Biochemist: The target is a self-protective colicin-like immunity protein from Oxalobacteraceae, and the binder is an antibody Fv. How does the starting design sit on it?

Target sequence: MSEKLLRFVEEFLATESNAEVFADEFIKRWKKEGASGLALSDNPQLSEVLSSTFCLADMYNPDADRESYELDEHKLRVEIRKLIDGILLRSSA

Starting design: VH: EVQLVESGGGLVQPGGSLRLSCAASGFTISSSLIHWVRQAPGKGLEWVASILVPVSLASYADSVKGRFTISADTSKNTAYLQMNSLRAEDTAVYYCARDSVLRAGGQEVMVVEYWGQGTLVTVSS VL: DIQMTQSPSSLSASVGDRVTITCRASQSDPDADVAWYQQKPGKAPKLLIYSTSSLLSGVPSRFSGSRSGTDFTLTISSLQPEDFATYYCQQNEKSLVLTFGQGTKVELK

This is the structural model for those sequences.
């Protein structure tokens, strides 16, 4: 998992960018970045945050008929922010 | 070694309640995607519920929605399945299970790899 | 909702036979990934194959998986005595939503 991918997440949270475009692109990058090598596993907390973000992006549905377990844009942003805030609190030492 | 150990199964009357536990060792549940999967006697596997523990996001099969609640207590490294308003058709062995990130060719994938031994729930008059 | 229909529901075979089990998804999803599990009586399911065709480390090479359209196939090229079991396919509709096939029991003829 790369720091580039984390910056991509942070940019989504900081901007009004399209959630559907973000979700699709994050999933694509996460799959490809994971294939790039074992060096990414050296930061297990970052790896956990990015794999959890993958699950959240995969649960995103832009349509109004979403199931109760699916996320709209607001919920997607809230849940990703929880993940990012959690790692910042743990890694400040 | 990654291990999951279910407990809390037993005999209960219809309409009753039971709480199952899934004690984890060899990994921290706080970063995990956890599932409950059940198997009625002589039948196949049926997904029940999942929780993405880092954010407490849960999903449920239609057959249990409103009656069952999946949760986790990270201080005890344990997931739970609270089962209320139990019915005879809830009689099953209940497994907890955990996703791993594995490699498939040039990509990473998430897959349910680790399973507990199961705990039997019998709902009978 | 995605449903997975396995066929056959059971089969009888001899040691050395080639065994093929099919799992059909109710919806076409070009990105669908299927896992295959083996389960023996009184035991938890054991992962064999993930991502349709990737063999889990430690699983014998006689097991293989493939896909054609909405049909996913588990093949055992030469059945061994330890392979008599029930097999399940599994797909994620979403990361937190799992679907299993109903199972295929492989019995000694």
């Amino acid at each position: 998992m790369s720091e580039k991918l984390l910056r991509f997440v942070e940019e989504f949270l900081a901007t009004e960018s399209n959630a559907e475009v973000f979700a699709d692109e994050f999933i694509k990058r996460w799959k490809k970045e994971g294939a790039s090598g074992l060096a990414l596993s050296d930061n297990p907390q970052l790896s956990e945050v990015l794999s959890s973000t993958f699950c959240l992006a995969d649960m995103y549905n832009p349509d109004a008929d979403r199931e109760s377990y699916e996320l709209d844009e607001h919920k997607l942003r809230v849940e990703i922010r929880k993940l990012i805030d959690g790692i910042l609190l743990r890694s400040s030492a | 070694e990654v291990q999951l150990v279910e407990s809390g199964g037993g005999l209960v009357q219809p309409g009753g309640s039971l709480r199952l536990s899934c004690a984890a060792s060899g990994f921290t549940i706080s970063s995990s995607l956890i599932h409950w999967v059940r198997q009625a006697p002589g039948k196949g596997l049926e997904w029940v519920a999942s929780i993405l523990v880092p954010v407490s996001l849960a999903s449920y099969a239609d057959s249990v929605k409103g009656r069952f609640t999946i949760s986790a207590d990270t201080s005890k490294n344990t997931a739970y399945l609270q089962m209320n308003s139990l019915r005879a058709e809830d009689t099953a062995v209940y497994y907890c299970a955990r996703d791993s990130v594995l490699r498939a060719g040039g990509q990473e994938v998430m897959v349910v790899e680790y399973w507990g031994q199961g705990t039997l729930v019998t709902v009978s008059s | 909702d995605i449903q997975m229909t396995q066929s056959p529901s059971s089969l009888s075979a001899s040691v050395g036979d080639r065994v093929t089990i099919t799992c059909r998804a109710s919806q076409s999803d070009p990105d669908a990934d299927v896992a295959w599990y083996q389960q023996k009586p009184g035991k938890a399911p054991k992962l064999l194959i993930y991502s349709t065709s990737s063999l889990l480390s430690g699983v014998p090479s006689r097991f293989s998986g493939s896909r054609s359209g909405t049909d996913f196939t588990l093949t055992i090229s030469s059945l061994q005595p330890e392979d008599f079991a029930t097999y399940y396919c599994q797909q994620n509709e979403k990361s937190l939503v799992l679907t299993f096939g109903q199972g295929t029991k492989v019995e000694l003829k």

Structural biologist: All the structures and outcomes here are model predictions, untested by experiment. Numbering runs sequentially along each chain, with H: marking heavy-chain residues, L: light-chain residues, and no prefix the target's.

CDR-H3 lies against the helical residues W30, K31 and G34, and its H:M110 reaches F54 and C55. From CDR-H2, H:L52 rests on S52, C55 and L56, while H:V55 meets E79 and L83. CDR-L3 covers D58, M59 and the loop carrying Y69 and E70.

Biochemist: What happens with the first candidate, H:L57P + L:L96S?

Structural biologist: It is predicted to be harmful. In CDR-H2, the proline keeps the leucine's contact with L71 and adds Y69. In CDR-L3, however, L:L96 lies against M59, whereas serine only grazes M59 and Y69. Elsewhere, H:S31 trades its hydrogen bond to E48 for one to S52. Lost hydrophobic cover on M59 may matter, but proline also constrains the backbone, so either substitution could be responsible.

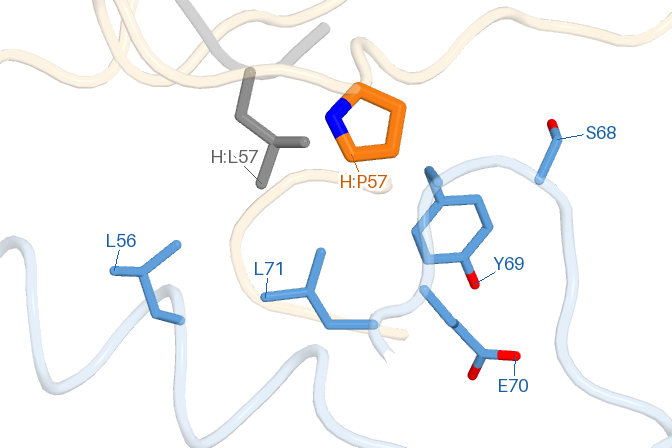
H:L57P near target L56, Y69 and L71, with the old side chain in gray, the new one in orange and target residues in blue. The close-ups each come from a single predicted structure, whose polar contacts are dashed; a bond that most other predictions lack is treated as absent in the text.

Biochemist: And H:L52S alone?

Structural biologist: That is predicted to be very harmful. The leucine spans S52, C55 and L56, and with serine the antibody has no reliably modelled position on the target. I infer that this largely nonpolar patch needs more bulk than a small hydroxyl side chain offers.

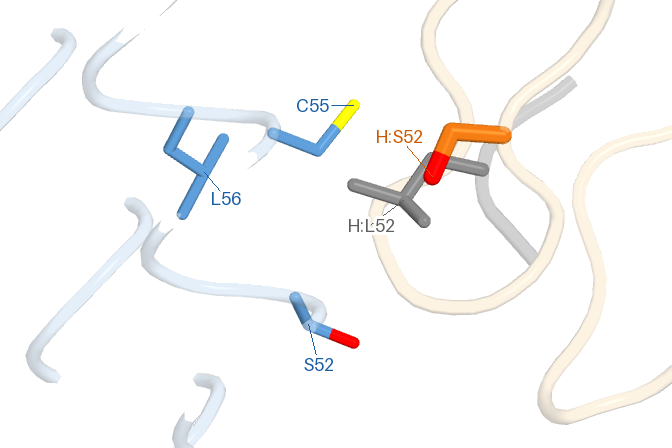
H:L52S with target S52, C55 and L56.

Biochemist: How does L:S95H + L:V97T fare in CDR-L3?

Structural biologist: This pair is predicted to be very harmful. Originally, L:S95 sits against C55 and D58, hydrogen bonding to D58 through both backbone and side chain, and L:V97 touches Y69. Afterwards the placement is too uncertain to describe. Histidine may crowd the serine's site, or threonine may be too polar beside the tyrosine ring.

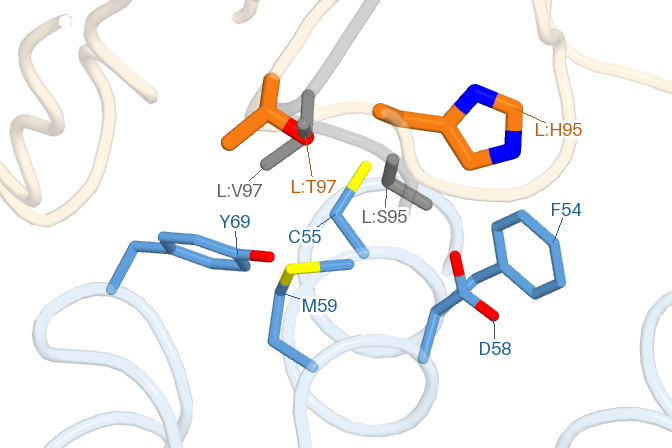
L:S95H + L:V97T with target C55, D58, M59 and Y69.

Biochemist: What about H:R103L in CDR-H3?

Structural biologist: The substitution is predicted to be harmless, with no real gain either. Arginine donates a hydrogen bond to the backbone of G34, while leucine simply rests against that glycine. The bond appears replaceable, and the starting design remains the best design so far.

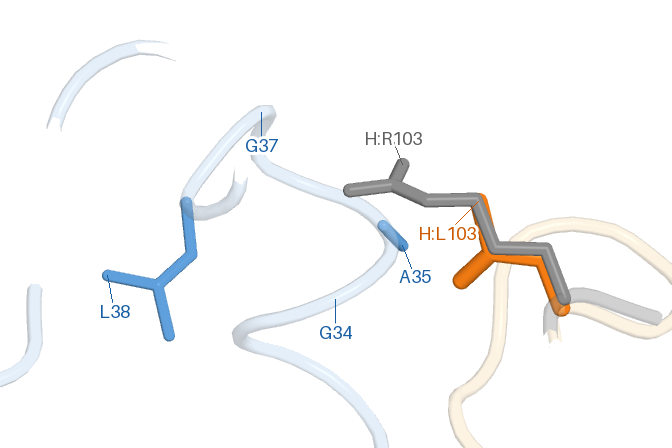
H:R103L beside target G34 and A35.

Biochemist: What does L:L96Y do?

Structural biologist: It is predicted to be harmful. Tyrosine keeps the leucine's contact with M59 and also reaches Y69, so the contacts don't explain the setback. Touching more of the target does not guarantee a better fit.

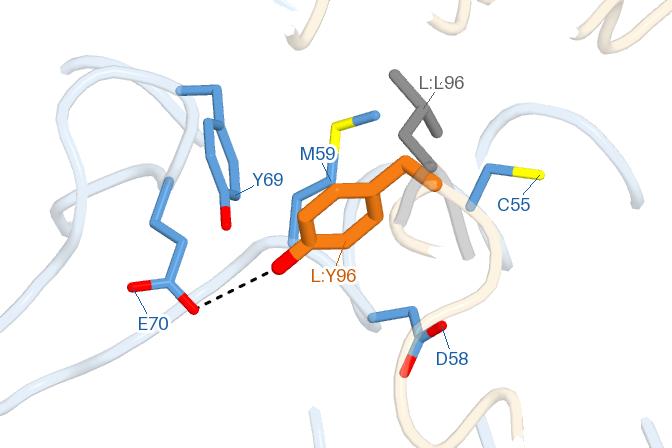
L:L96Y with target M59, Y69 and E70.

Biochemist: Next is H:Q107E + L:L56Q, in CDR-H3 and CDR-L2.

Structural biologist: Together they are predicted to be helpful, and this candidate becomes the best design so far. H:E107 lies against K31, as the glutamine does. A negative charge near that lysine is plausibly favorable, though no salt bridge appears. Neither L:L56 nor L:Q56 makes lasting contact with the target, but that isn't enough to assign the credit. Both substitutions carry forward.

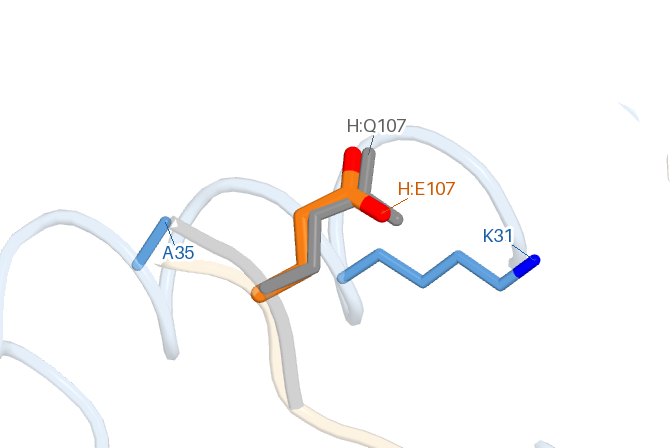
H:Q107E near target K31 and A35.

Biochemist: On that background, what is the effect of H:R103E?

Structural biologist: Here it is predicted to be harmful. The arginine leans on A35 and hydrogen bonds to the backbones of G34 and A35. Glutamate cannot donate those bonds and only brushes G34. Since leucine is tolerated in the starting design, the cause may be looser contact, or another negative charge in a loop already carrying H:E107 and H:E108.

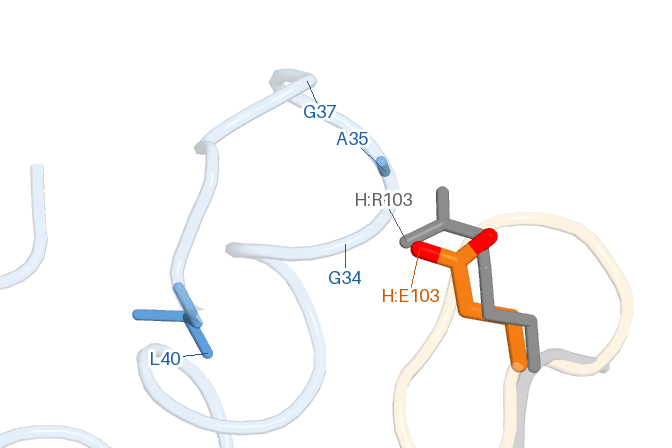
H:R103E with target G34, A35 and L40.

Biochemist: How about H:E108L + L:N92R, in CDR-H3 and CDR-L3?

Structural biologist: The combination is predicted to be helpful and is now the best design so far. Leucine retains the glutamate's contacts with W30 and G34, adds E33, and forms a backbone-to-backbone hydrogen bond with K31. A nonpolar side chain probably suits the tryptophan better and avoids placing an acid near E33. L:R92, like the asparagine, makes no consistent target contact, but it could act indirectly. L:K94 loses its close packing with E70 while keeping their salt bridge. Both substitutions stay.

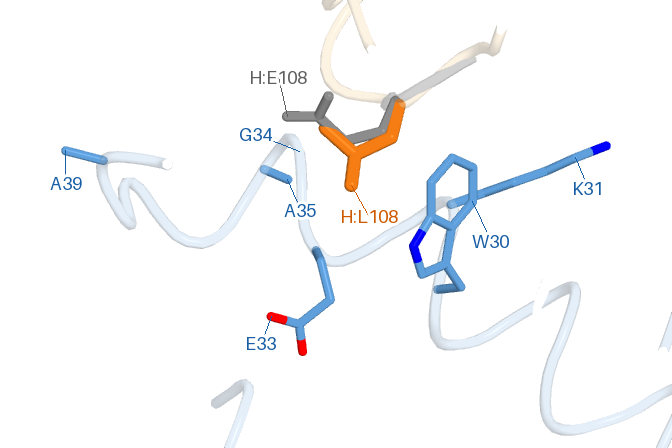
H:E108L among target W30, K31, E33 and G34.

Biochemist: What comes of H:S31I + H:L52Y, in CDR-H1 and CDR-H2?

Structural biologist: They are predicted to be very harmful. Isoleucine touches E48, as serine does, but offers the acid no polar partner. Tyrosine hydrogen bonds to S52 and still meets C55, yet gives up L56, and H:M110 loses C55. A salt bridge also appears between H:K65 and E67. The new polar links apparently fail to make up for disturbed packing, although the blame cannot be divided between the substitutions.

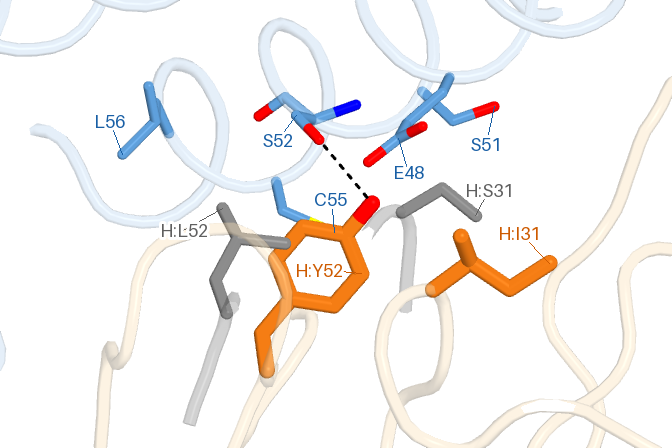
H:S31I + H:L52Y with target E48, S52, C55 and L56.

Biochemist: And H:L108V + L:S95N?

Structural biologist: That candidate is predicted to be harmful. Valine keeps W30, G34 and the backbone bond to K31, but leaves E33 and presses against K31, A35 and L38. The backbone of G34 loses its hydrogen bond from H:R103, and A35 loses its backbone bond with H:G106. Asparagine preserves the serine's bonds to D58 and adds contact with F54. Valine's branching close to the backbone may shift CDR-H3, though the larger asparagine could contribute.

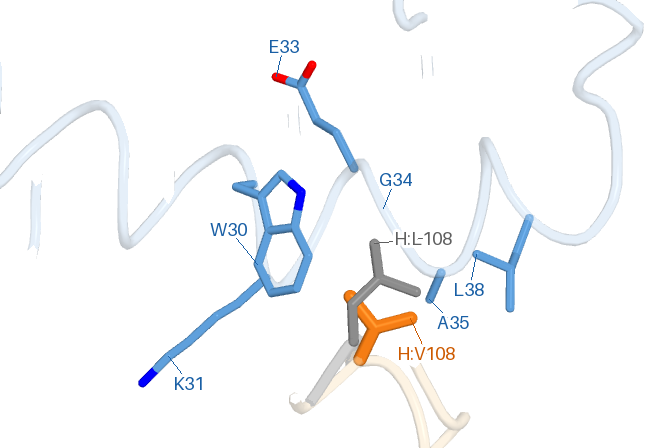
H:L108V near target W30, K31, G34, A35 and L38.

Biochemist: Where does H:L52H + H:L108I land?

Structural biologist: It is predicted to be very harmful. Histidine holds on to S52 and C55 but loses L56, as tyrosine does. Isoleucine behaves like valine, exchanging E33 for A35 and L38, and the same H:R103 and H:G106 hydrogen bonds disappear. That repetition suggests that beta-branching at H:108 reseats the loop, while the polar ring at H:52 may add its own cost.

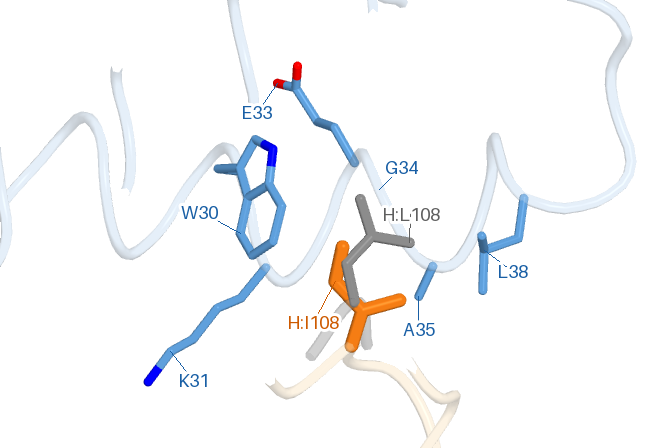
H:L108I near target W30, E33, G34, A35 and L38.

Biochemist: What is the result for H:M110A + L:V97M?

Structural biologist: This too is predicted to be very harmful. H:M110 reaches F54 and C55, whereas alanine has no stable contact. L:M97 still touches Y69, as valine does. Elsewhere, H:E107 comes away from K31, H:L108 loses its backbone bond to that lysine, and H:R103 loses its bond to G34. I suspect H:M110 is a hydrophobic anchor for CDR-H3, but its removal is not seen in isolation.

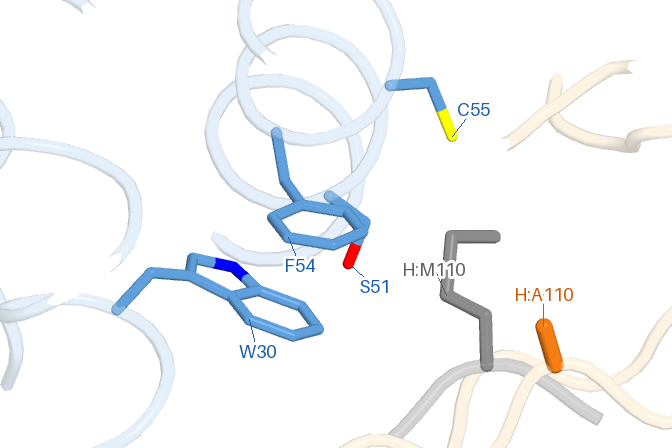
H:M110A with target W30, F54 and C55.

Biochemist: How does CDR-H2 take H:L52M + H:V55Y?

Structural biologist: The pair is predicted to be harmful. Methionine covers S52, C55 and L56, just as leucine does. H:V55 at this stage touches K82 and L83, but tyrosine retains only L83. H:M110 also leaves C55 and gains W30. The bulky ring may fit poorly against this helix, or the flexible methionine may hold the patch less precisely.

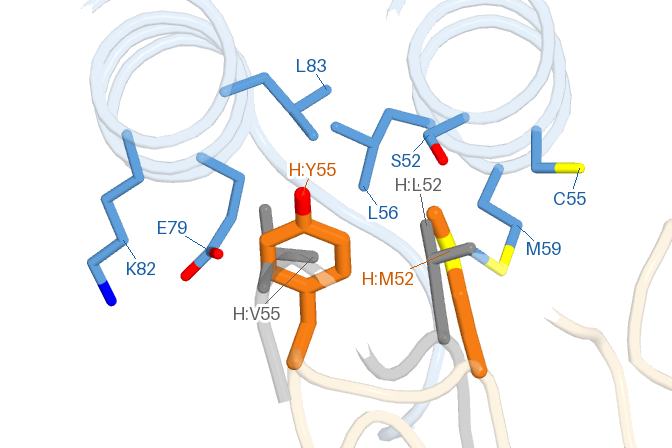
H:L52M + H:V55Y with target S52, C55, L56, K82 and L83.

Biochemist: And the light-chain pair L:D31N + L:K94R?

Structural biologist: It is predicted to be harmless, leaving the best design so far unchanged. L:31, in CDR-L1, has no persistent target contact as either residue. Arginine preserves the lysine's contact with M59 and salt bridge to E70, adding closer packing with E70 and a hydrogen bond to the backbone of D58. Either positive side chain seems to serve.

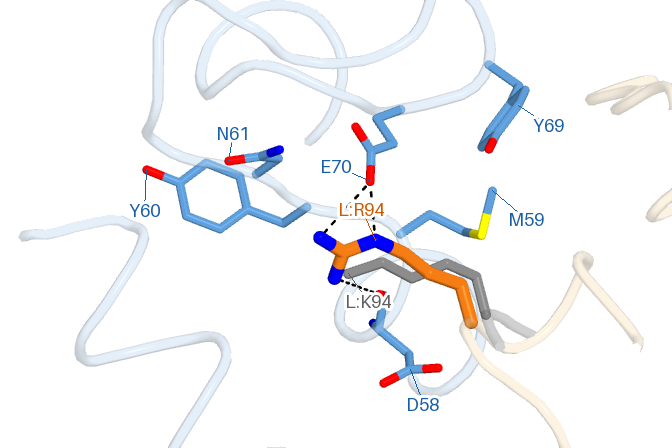
L:K94R with target D58, M59 and E70.

Biochemist: What does H:R103E do on the current background?

Structural biologist: This time it is predicted to be helpful, and it carries forward into a new best design so far. The arginine's hydrogen bond to G34 goes, but glutamate now settles against that glycine, and H:L108 gains contact with M1. The backgrounds for the two H:R103E candidates differ only by H:E108L + L:N92R. Perhaps removing the acid at H:108 lets the loop accommodate one at H:103, though the contacts alone don't establish that.

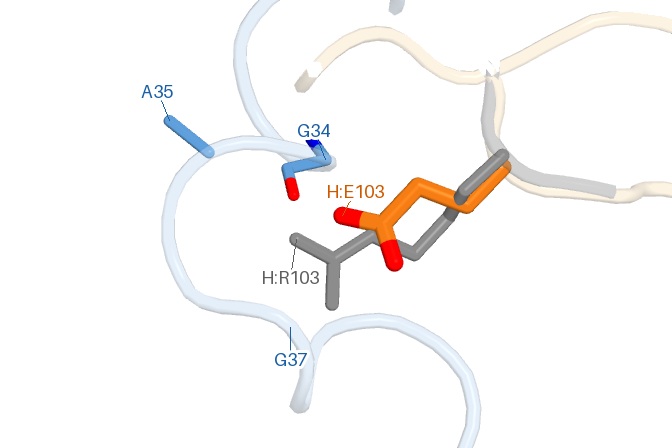
H:R103E beside target G34, A35 and G37.

Biochemist: What about H:L33F + H:L52F, in CDR-H1 and CDR-H2?

Structural biologist: Those are predicted to be harmful. H:F33 makes fuller contact with C55, which the leucine only skims, and H:F52 keeps S52, C55 and L56. However, packing is lost between H:V55 and L83, L:K94 and M59, and L:S95 and D58. The rings may crowd the area around C55 and displace neighboring loops.

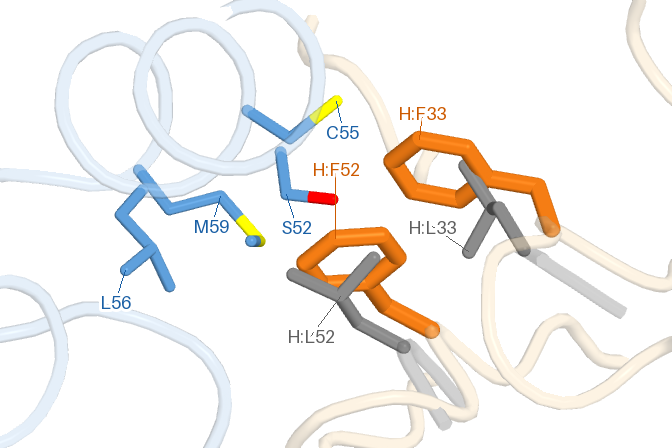
H:L33F + H:L52F with target S52, C55, L56 and M59.

Biochemist: Which design is best overall?

Structural biologist: The one carrying H:R103E + H:Q107E + H:E108L + L:L56Q + L:N92R. It is predicted to be far better than the start, with a confidently modelled interface.

Final design: VH: EVQLVESGGGLVQPGGSLRLSCAASGFTISSSLIHWVRQAPGKGLEWVASILVPVSLASYADSVKGRFTISADTSKNTAYLQMNSLRAEDTAVYYCARDSVLEAGGELVMVVEYWGQGTLVTVSS VL: DIQMTQSPSSLSASVGDRVTITCRASQSDPDADVAWYQQKPGKAPKLLIYSTSSLQSGVPSRFSGSRSGTDFTLTISSLQPEDFATYYCQQREKSLVLTFGQGTKVELK

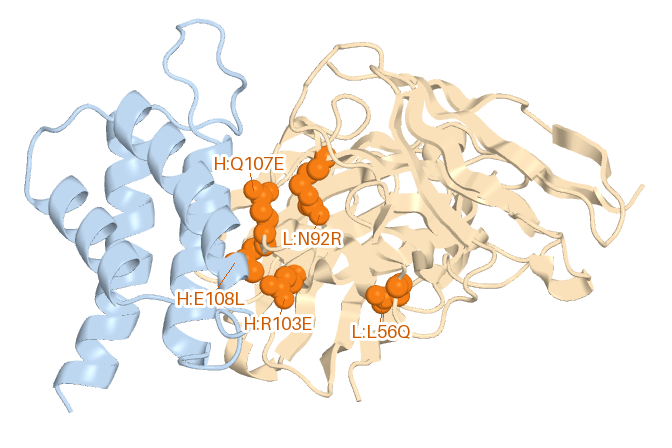
The whole final complex, with the target in pale blue, the binder in pale orange and side chains that differ from the start as orange spheres.

Biochemist: So what does this target want from a binder?

Structural biologist: The predictions favor a hydrophobic center of moderate bulk, with H:L52 on S52, C55 and L56, H:M110 on F54 and C55, and L:L96 on M59. H:V55 against E79, K82 and L83, H:L57 against L71 and L:V97 against Y69 extend that surface. Polar support comes from a small L:S95 bonding to D58 and a positive residue at L:94 facing E70.

In CDR-H3, they favor leucine at H:108 beside W30 and glutamate at H:107 beside K31, although each arrives with a light-chain substitution. Glutamate at H:103 is favored only once H:E108L + L:N92R is present.

They argue against serine at H:52 and tyrosine at L:96. With less certainty, because the evidence comes from pairs, they also disfavor rings at H:33, H:52, H:55 and L:95, beta-branching at H:108 and shortening H:M110. Extra contacts are a poor guide when the packing around C55 suffers.